# A minibinder interface with an Enterobacterales reverse transcriptase

The target was a reverse transcriptase family protein from Enterobacterales, possibly a single domain of it. Its binding site combined helices and loops, with nonpolar and aromatic side chains lying among charged ones.

Target sequence: MTIVPSHLYYLGGIKAKRIPAVLSATMAKAAKFLINDVVYIHNLQHLVKLSSVDKVYLDDIILRRKNEYEHYTVEKKSGGSRFISAPKEDLKQLQRWINYYILRNLKPHPCCYSYHKNSSIYSCAMVHCSSQWLVKLDVENFFDMTSERSVYEQFILIGYSPIVSFALARICTYQPTFLTKNHSKWVLYKRKNRELAYSRDNIKYIGRLPQGAPTSPMLSNMVFFELDKIIFKLVQSHGGLYTRYADDLFISFPKKDMNRSDISKIIGRVVDYLRKKGYSLNKTKIKVSPPGAKKIVLGLNVDKHIPHLSKEFKKSIDSHLYALSEFGPVAHARFRGFNSVYGMLEHIKGKIFFAKTISHDYGLKCIQEFYAALEKHGFN

Starting 68-residue minibinder: MFEFLKQFEPDERLYLSFLMRELEDNGYEFRSDEDVRDFYEALKDFGMKEIGSTDVDQDEFIEKFLSR

Backbone model:
């Protein structure tokens, strides 16, 4: 990260006849950001200078004069739709800048195992190994229910000024389209004389985190921090363990002497905490696994002391390897509906290397079979 | 809401209100529509060509406005 040295800022401010005490206070603020490994942004001109974004472009984004997202749906094989809001290239690069210089070094709650550099499916699952009770909860529409106001508040907590925090929140959120209803009912400030921003008078539609932008994953973690803290304390007070991976919440208890009524009460309190922050659970996806039932966390079996690959995951890999060996990559890609043979091979390879991180011997066998199938059909 | 702000589009009002908030954080008090008009005219005199423009150095404006 390249930042103008503080002495050059001070000398430049003196040259412009700024008050020395104000300049010194600003340099002290900047030093605190640097210590926390987060770029200091003094004002919008400074943001333009640091990010090299076109200033007219930035103005248009923060005032919602341009829609720089491609909104579309992707159909799933399972019969659902995934709504994507993908940033166009100029906006994506600005969001990547924010992700690199602000977001990537932030620290979510310790129970969070996704979207940060220390993320691990294995470590998340490890927490719940040998549990007697396992509860899986799924937050409905996780990004879409994370409002521009909540994002703004995270930038305020980092220490940015209101105008910089507003700009950053606007860069990182999309405005709902004409096809959506008035979203002002989702999250609004209480209006007071001193709270001029985010009132109903000043905003028609509140922005939401886009599914498809580089900034949305970590911002969701930071908005969820206080919920993670409250849920963690609740679960711990009952002798349990809590982790979160993206929109999946996992709660486990090592003791057999809990019953389904105890579990239901804890879930009810989690629902209440979520509702206070504007989130809902997908009630059809709540899963409670009692003593004796098979326990799965993020596709890994956690019944024993360490996580293991599930039978289903192994079968998926074995099926790919069989088809590659028997029919070849071209035929298999066509049969499974992959857009490209190369993309399919990278997909399968990714599964195999993940499997190796969980079960070394199985992963090595799969690697050997993968490359043998490629050699058999003339692929490198 | 200040009556003077009603002439602007909602997102423009939002931008202006954040800048007004920064003035209040520095000790200024908006008591009437005349104060808001004075702020807006001063912002234009300082060089704002259209609402939301980054051509205006917010810190420089704030210092100059508060020292009037």
């Amino acid at each position: 990260m390249t930042i103008v040295p503080s002495h050059l800022y001070y000398l430049g401010g003196i040259k412009a006849k700024r008050i020395p005490a104000v300049l010194s206070a600003t340099m002290a603020k900047a030093a605190k950001f640097l210590i926390n490994d987060v770029v200091y942004i003094h004002n919008l001109q400074h943001l333009v200078k640091l990010s090299s974004v076109d200033k007219v472009y930035l103005d248009d984004i923060i005032l919602r004069r341009k829609n720089e997202y491609e909104h579309y749906t992707v159909e799933k094989k399972s019969g659902g739709s995934r709504f994507i809001s993908a940033p166009k290239e100029d906006l994506k690069q600005l969001q990547r800048w924010i992700n690199y210089y602000i977001l990537r070094n932030l620290k979510p709650h310790p129970c969070c195992y996704s979207y940060h550099k220390n993320s691990s499916i294995y470590s998340c699952a490890m927490v719940h190994c040998s549990s007697q009770w396992l509860v899986k909860l799924d937050v409905e529409n996780f990004f879409d229910m994370t409002s521009e106001r909540s994002v703004y508040e995270q930038f305020i907590l980092i220490g940015y000024s209101p105008i910089v925090s507003f700009a950053l929140a606007r860069i990182c959120t999309y405005q709902p389209t004409f096809l959506t209803k008035n979203h002002s009912k989702w999250v609004l400030y209480k209006r007071k004389n001193r709270e001029l921003a985010y009132s109903r008078d000043n905003i028609k539609y509140i922005g939401r985190l886009p599914q498809g932008a580089p900034t949305s994953p970590m911002l969701s973690n930071m908005v969820f921090f206080e919920l993670d803290k409250i849920i963690f304390k609740l679960v711990q007070s009952h002798g349990g363990l809590y982790t979160r991976y993206a929109d999946d919440l996992f709660i486990s208890f090592p003791k057999k002497d809990m019953n389904r009524s105890d579990i239901s009460k804890i879930i009810g309190r989690v629902v209440d905490y979520l509702r206070k922050k504007g989130y809902s659970l997908n009630k059809t996806k709540i899963k409670v696994s009692p003593p004796g039932a098979k326990k799965i966390v993020l596709g890994l079996n956690v019944d024993k002391h360490i996580p293991h690959l599930s039978k289903e995951f192994k079968k998926s890999i074995d099926s790919h390897l069989y088809a590659l060996s028997e029919f070849g990559p071209v035929a298999h890609a066509r049969f499974r509906g992959f857009n490209s043979v190369y993309g399919m091979l990278e997909h399968i390879k990714g599964k195999i290397f993940f499997a190796k991180t969980i079960s070394h011997d199985y992963g090595l066998k799969c690697i050997q079979e993968f490359y043998a199938a490629l050699e058999k059909h003339g692929f490198n | 809401m200040f009556e003077f702000l009603k002439q602007f589009e909602p997102d423009e009002r939002l931008y202006l209100s954040f800048l007004m908030r920064e003035l209040e954080d520095n000790g200024y008090e908006f008591r009437s529509d005349e104060d808001v008009r004075d702020f807006y005219e001063a912002l234009k005199d300082f060089g704002m060509k259209e609402i939301g423009s980054t051509d205006v150095d917010q810190d420089e404006f704030i210092e100059k406005f508060l020292s009037r």

All structures and binding effects described here were predicted by computation, not measured in a laboratory. Each variant was made from the incumbent, the best design up to that point, and compared with it. Edits always refer to binder residues.

## Helix 2 and the neighboring loop

Asp11Ala was computed to be unfavorable. Asp11 had rested against the target's Leu63 and Arg64 and formed a salt bridge with its Arg170. The variant could not be placed reliably, plausibly because a methyl group offers arginine no polar partner.

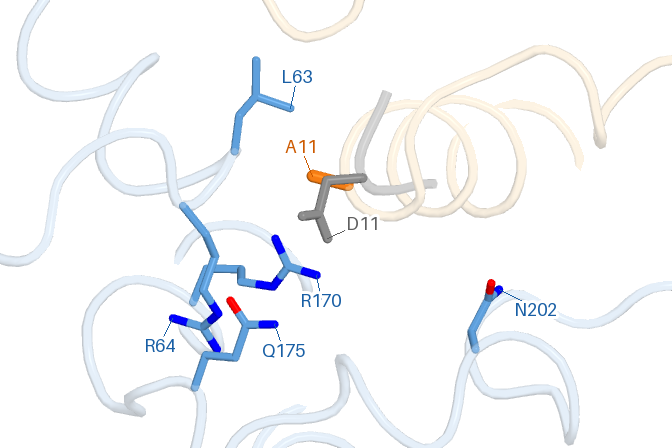
Asp11Ala near target Leu63, Arg64 and Arg170, with the old side chain gray, the new one orange and target residues blue. Only one of the repeated predictions is pictured each time, with dashes for its possible hydrogen bonds; the description keeps to bonds found in a majority of the models.

With Leu14Lys and Gln58Asp, predicted affinity fell sharply. Leu14 had nestled among target Phe166, Ala197, Tyr198, Asn202 and Ile203, whereas Gln58 only grazed the surface. No dependable binding mode emerged. Putting a charge into a largely nonpolar patch was the likelier cause, although the edits were not separated.

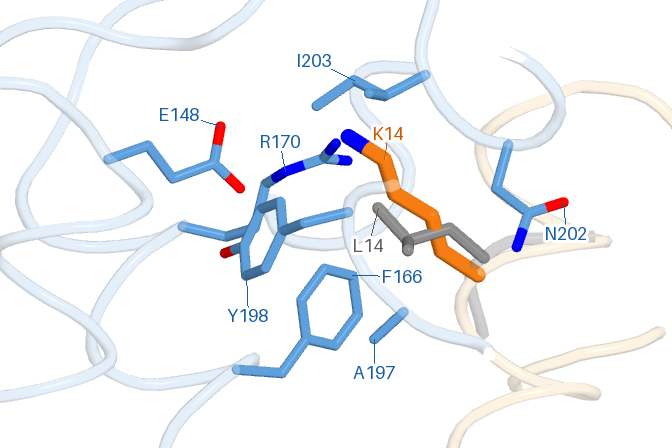
Leu14Lys, overlaid on the earlier pose, near target Phe166, Ala197 and Tyr198.

Phe18Gly with Asp57Leu was also far inferior by the score. The Phe18 ring had filled a pocket formed by target Tyr152, Pro162, Ile163, Phe166, Ala197 and Tyr198, while Asp57 paired with target Arg18. Glycine would vacate the pocket and leucine cannot form a salt bridge, so either could explain why the predicted complex became uncertain.

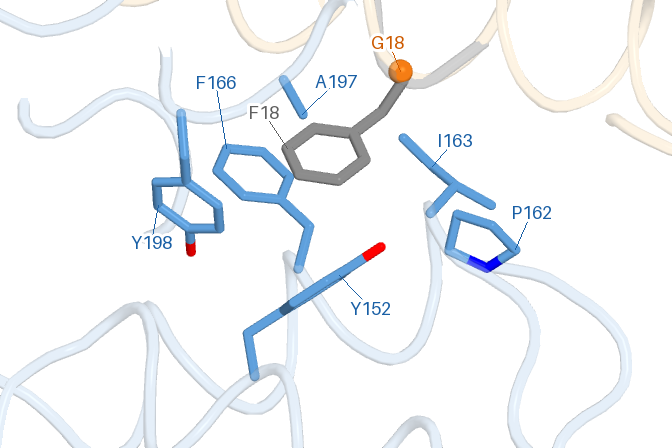
Phe18Gly, overlaid on the earlier pose, among target Tyr152, Pro162, Ile163, Phe166 and Tyr198.

The predicted effect of Ile51Leu with Glu60Ser was negative. Ile51 had hydrogen-bonded to target Arg65 through its backbone, which leucine could also do, and Glu60 merely brushed target Arg18. These contacts did not explain why the variant lacked a trustworthy placement.

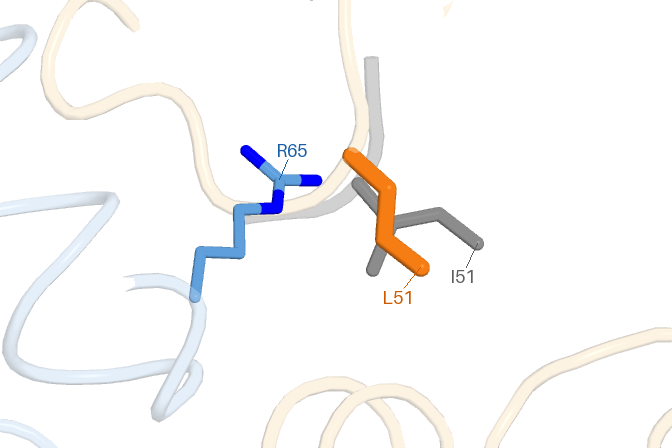
Ile51Leu beside target Arg65.

## Helix 4 and the polar contacts

Predicted affinity rose with Glu63Phe. The glutamate, in helix 4, had only skimmed target Arg18, Ile19 and Val22. Phenylalanine settled against Ile19, probably adding useful nonpolar contact at the edge of the site. This variant became the incumbent.

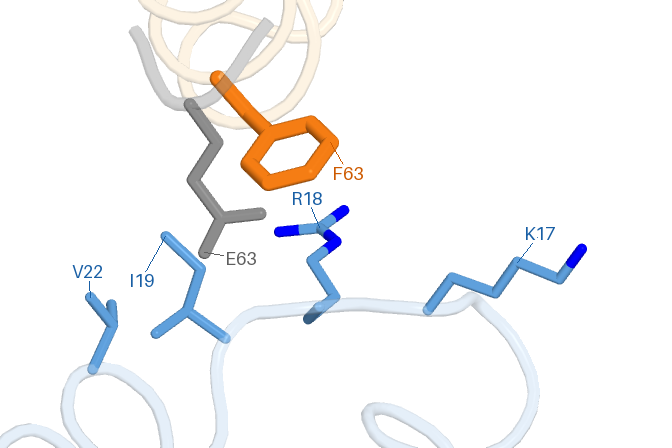
Glu63Phe near target Arg18, Ile19 and Val22.

Asp11Ser, Leu14Gln and Asp55Pro together were computed to be strongly unfavorable. They removed the carboxylates that paired with target Arg170 and Lys55, and put a polar amide where leucine had met target Phe166 and Tyr198. The binder's position became doubtful, and no single edit could be blamed.

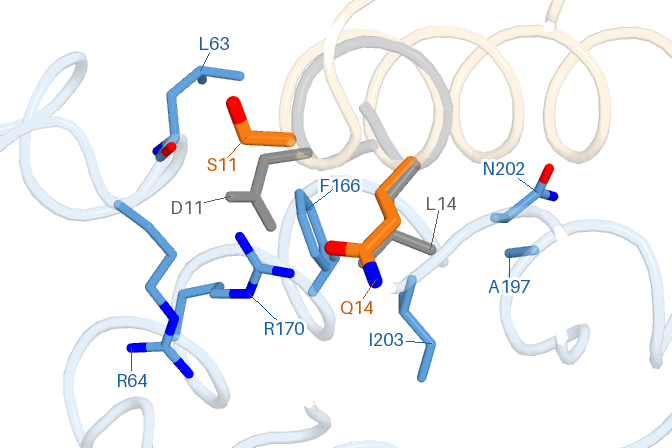
Leu14Gln and Asp11Ser, overlaid on the earlier pose, near target Leu63, Phe166 and Arg170.

For Val56Glu with Glu60Ile, the predicted effect was large and negative. Val56 had made a backbone hydrogen bond to target Gln45, and Glu60 hardly reached the target. No convincing complex was obtained. A changed loop or helix conformation was conceivable, but the contacts offered no clear reason.

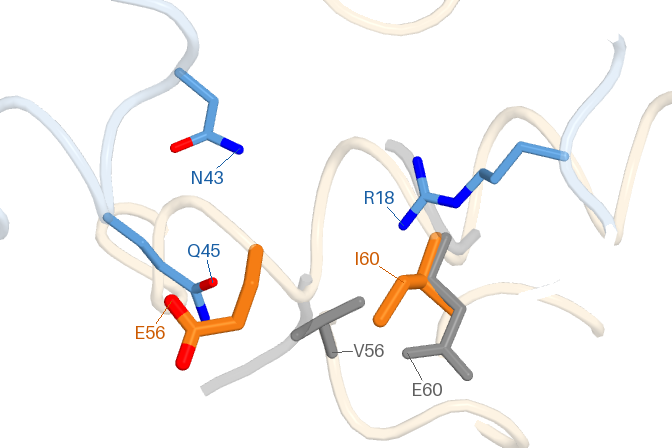
Val56Glu and Glu60Ile, overlaid on the earlier pose, near target Arg18, Asn43 and Gln45.

Predicted affinity dropped steeply with Ser17Leu and Glu22Arg. In helix 2, Ser17 had touched target Ala197 and hydrogen-bonded to Asn202, while Glu22 bonded to target Ser161 and the backbone of Ile163. Leucine has no hydroxyl, and arginine's side chain donates hydrogen bonds where glutamate's accepts them. Either mismatch may have left the binding mode unresolved.

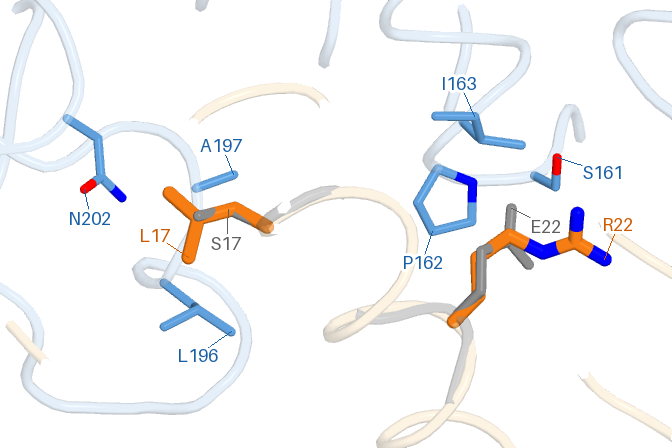
Glu22Arg and Ser17Leu, overlaid on the earlier pose, near target Ser161, Ile163, Ala197 and Asn202.

Glu60Trp alone was far inferior by the score and could not be positioned with confidence. The slight contact between Glu60 and target Arg18 hardly accounted for this. Since the variants carrying serine and isoleucine here had also lost, glutamate may have mattered indirectly, through its charge or its support of helix 4.

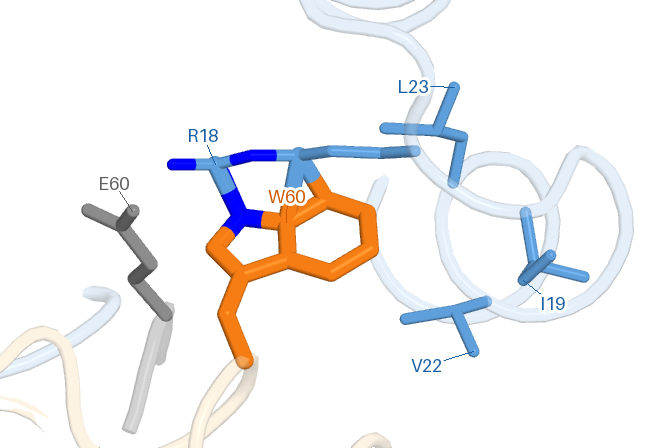
Glu60Trp near target Arg18, Ile19, Val22 and Leu23.

## The central patch and its rim

Met20Ile was computed to be unfavorable. Both side chains lay against target Leu196, so the contacts did not reveal the cause. Isoleucine branches close to the backbone and may have fitted this helical position less comfortably than flexible methionine.

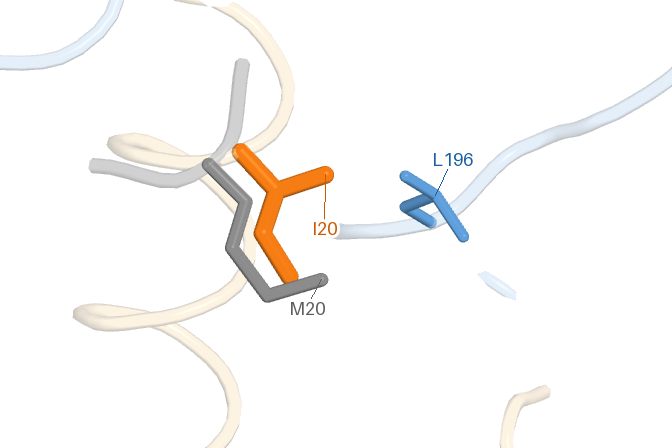
Met20Ile beside target Leu196.

The variant with Asp11Asn and Ser53Arg was superior by the score. Asn11 kept its place against target Leu63 and Arg64, exchanged the Arg170 salt bridge for a hydrogen bond, and added another to the Leu63 backbone. Unlike aspartate, an amide can both donate and accept hydrogen bonds, which seemed to suit this spot.

In the binder's loop, Ser53 had scarcely reached target Asp59. Arg53 leaned on it and formed a salt bridge with target Asp60, despite approaching the like-charged target Arg65. Binder Pro10 also gained contact with target Tyr205. The credit could not be divided between the edits, and both passed into the new incumbent.

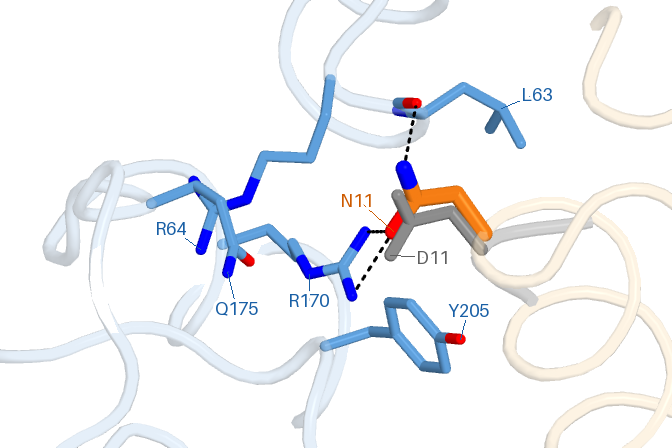
Asp11Asn near target Leu63, Arg64 and Arg170.

Asn11Gln, Phe18Tyr and Glu29Thr had a strongly negative predicted effect. The longer Gln11 bonded to target Arg170 and Gln175 but lost the bond to the Leu63 backbone. Tyr18 gained a hydrogen bond to target Tyr198 while leaving Pro162, and neither residue at position 29 held a lasting contact. Binder Leu14 also lost its packing against target Tyr198, as did binder Glu50 against target Arg65. The new bonds apparently did not repay the poorer fit.

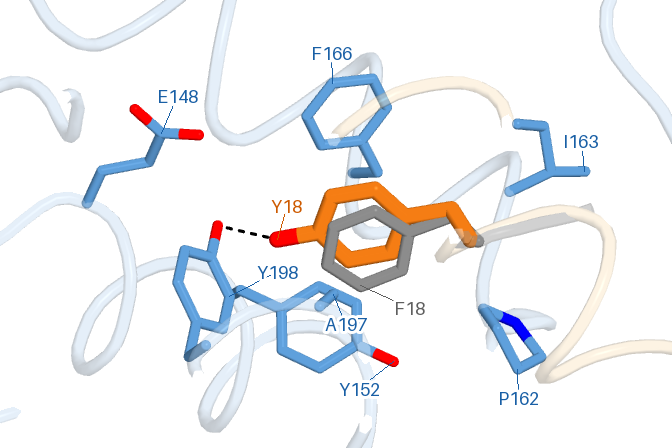
Phe18Tyr among target Tyr152, Pro162, Ile163, Phe166 and Tyr198.

Glu60Trp, repeated on this incumbent, again made predicted affinity fall sharply. Glu60 now had no persistent target contact, yet the variant still gave no reliable arrangement. This was consistent with an indirect role that the contacts did not show.

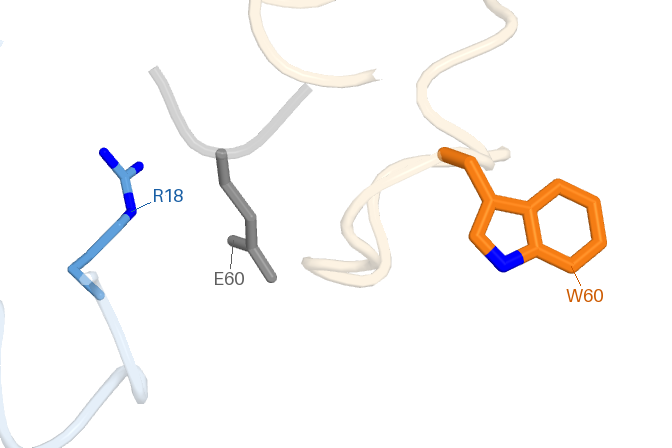
Glu60Trp, overlaid on the earlier pose, near target Arg18.

The combination of Arg21Ile, Glu50Lys and Phe63Glu was computed to be favorable. Ile21 retained arginine's contact with target Pro162 and added Leu196, a reasonable match between nonpolar groups. Lys50 still lay against target Arg65, but like charges replaced a salt bridge. The restored Glu63 gave up target Ile19 and paired with target Arg18, while binder Glu24 gained a salt bridge to target Arg194.

All three edits entered the incumbent, though the gain did not show that each helped. The lysine in particular may simply have been tolerated.

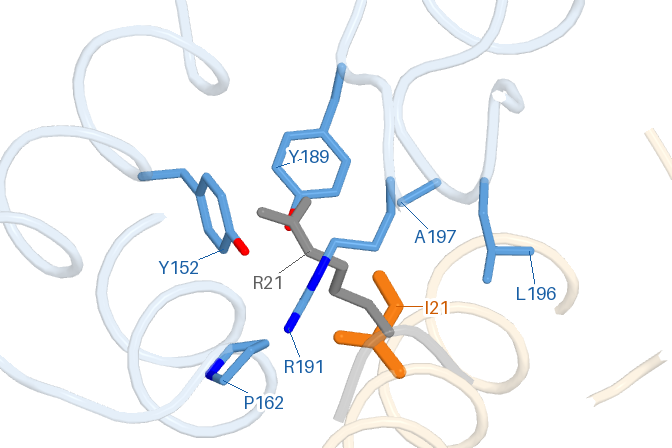
Arg21Ile near target Pro162 and Leu196.

Leu14Phe with Phe18Tyr was far inferior by the score. Phe14 kept leucine's partners and also reached target Arg170 and Tyr205, while Tyr18 kept phenylalanine's and hydrogen-bonded to target Tyr198. Further contacts appeared around the rim, although binder Met20 parted from target Leu196. The added contacts did not explain the decline. Crowding or the cost of burying a hydroxyl was possible, and the latter would fit both Tyr18 variants.

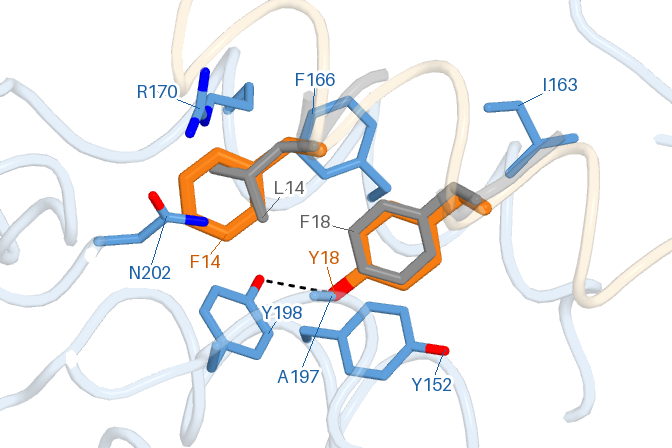
Phe18Tyr and Leu14Phe near target Tyr152, Phe166, Arg170 and Tyr198.

Met20Leu, Ile51Leu and Thr54Asp lowered predicted affinity greatly. Leu20 still met target Leu196, but Leu51 lost the backbone bond to target Arg65 and only grazed Leu63. Thr54 had brushed target Lys55, whereas Asp54 found no stable partner. Binder Phe18 lost its packing on target Ile163, binder Lys50 its packing on Arg65, and binder Glu24 its salt bridge to Arg194. Such scattered losses suggested that the whole binder had shifted.

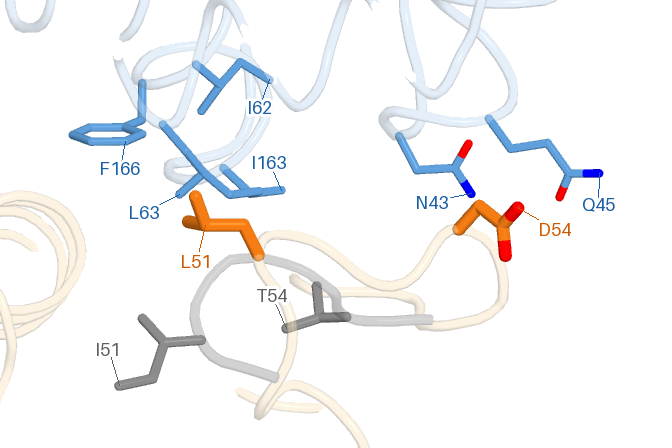
Ile51Leu and Thr54Asp, with the old binder overlaid on the new pose, near target Gln45, Ile62 and Leu63.

## The interface as a whole

The best design carried Asp11Asn, Arg21Ile, Glu50Lys and Ser53Arg, with position 63 returned to glutamate. It was far superior to the start by the score, and its interface was predicted with confidence.

Final sequence: MFEFLKQFEPNERLYLSFLMIELEDNGYEFRSDEDVRDFYEALKDFGMKKIGRTDVDQDEFIEKFLSR

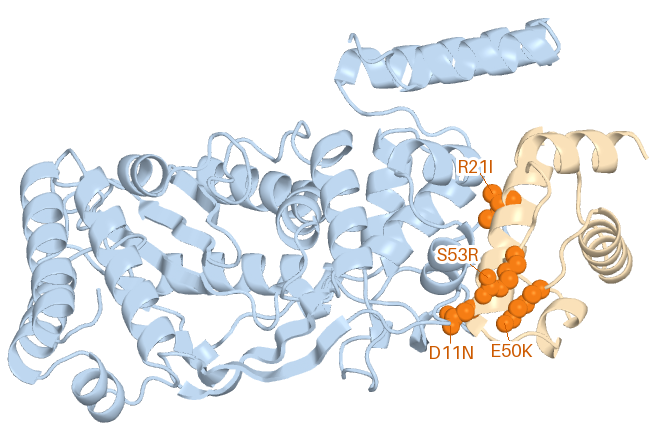
The final complex, with the target pale blue, the binder pale orange and side chains that differ from the start as orange spheres.

The predictions favored a nonpolar face on helix 2, with binder Leu14, Tyr15 and Phe18 covering the target patch around Ile163, Phe166 and Tyr198. Binder Met20 and Ile21 extended this face toward target Leu196. Around it, they favored well-matched polar groups: binder Asn11 at target Arg170 and the Leu63 backbone, Glu22 at target Ser161 and the Ile163 backbone, and Arg53 at target Asp60. Binder acids at positions 12, 24 and 25 met target Arg65, Arg194 and Arg191, respectively, and those at 59 and 63 met target Arg18. Position 63 had also done well as phenylalanine.

The clearest edits to avoid, each tested alone, were alanine at binder position 11, isoleucine at 20 and tryptophan at 60. Evidence from combined edits also argued against polar or bulkier residues at 14, glycine or tyrosine at 18, arginine at 22 and leucine at 51. Overall, the predictions favored a closely fitted nonpolar center with a complementary polar rim, and extra contacts alone did not guarantee a gain.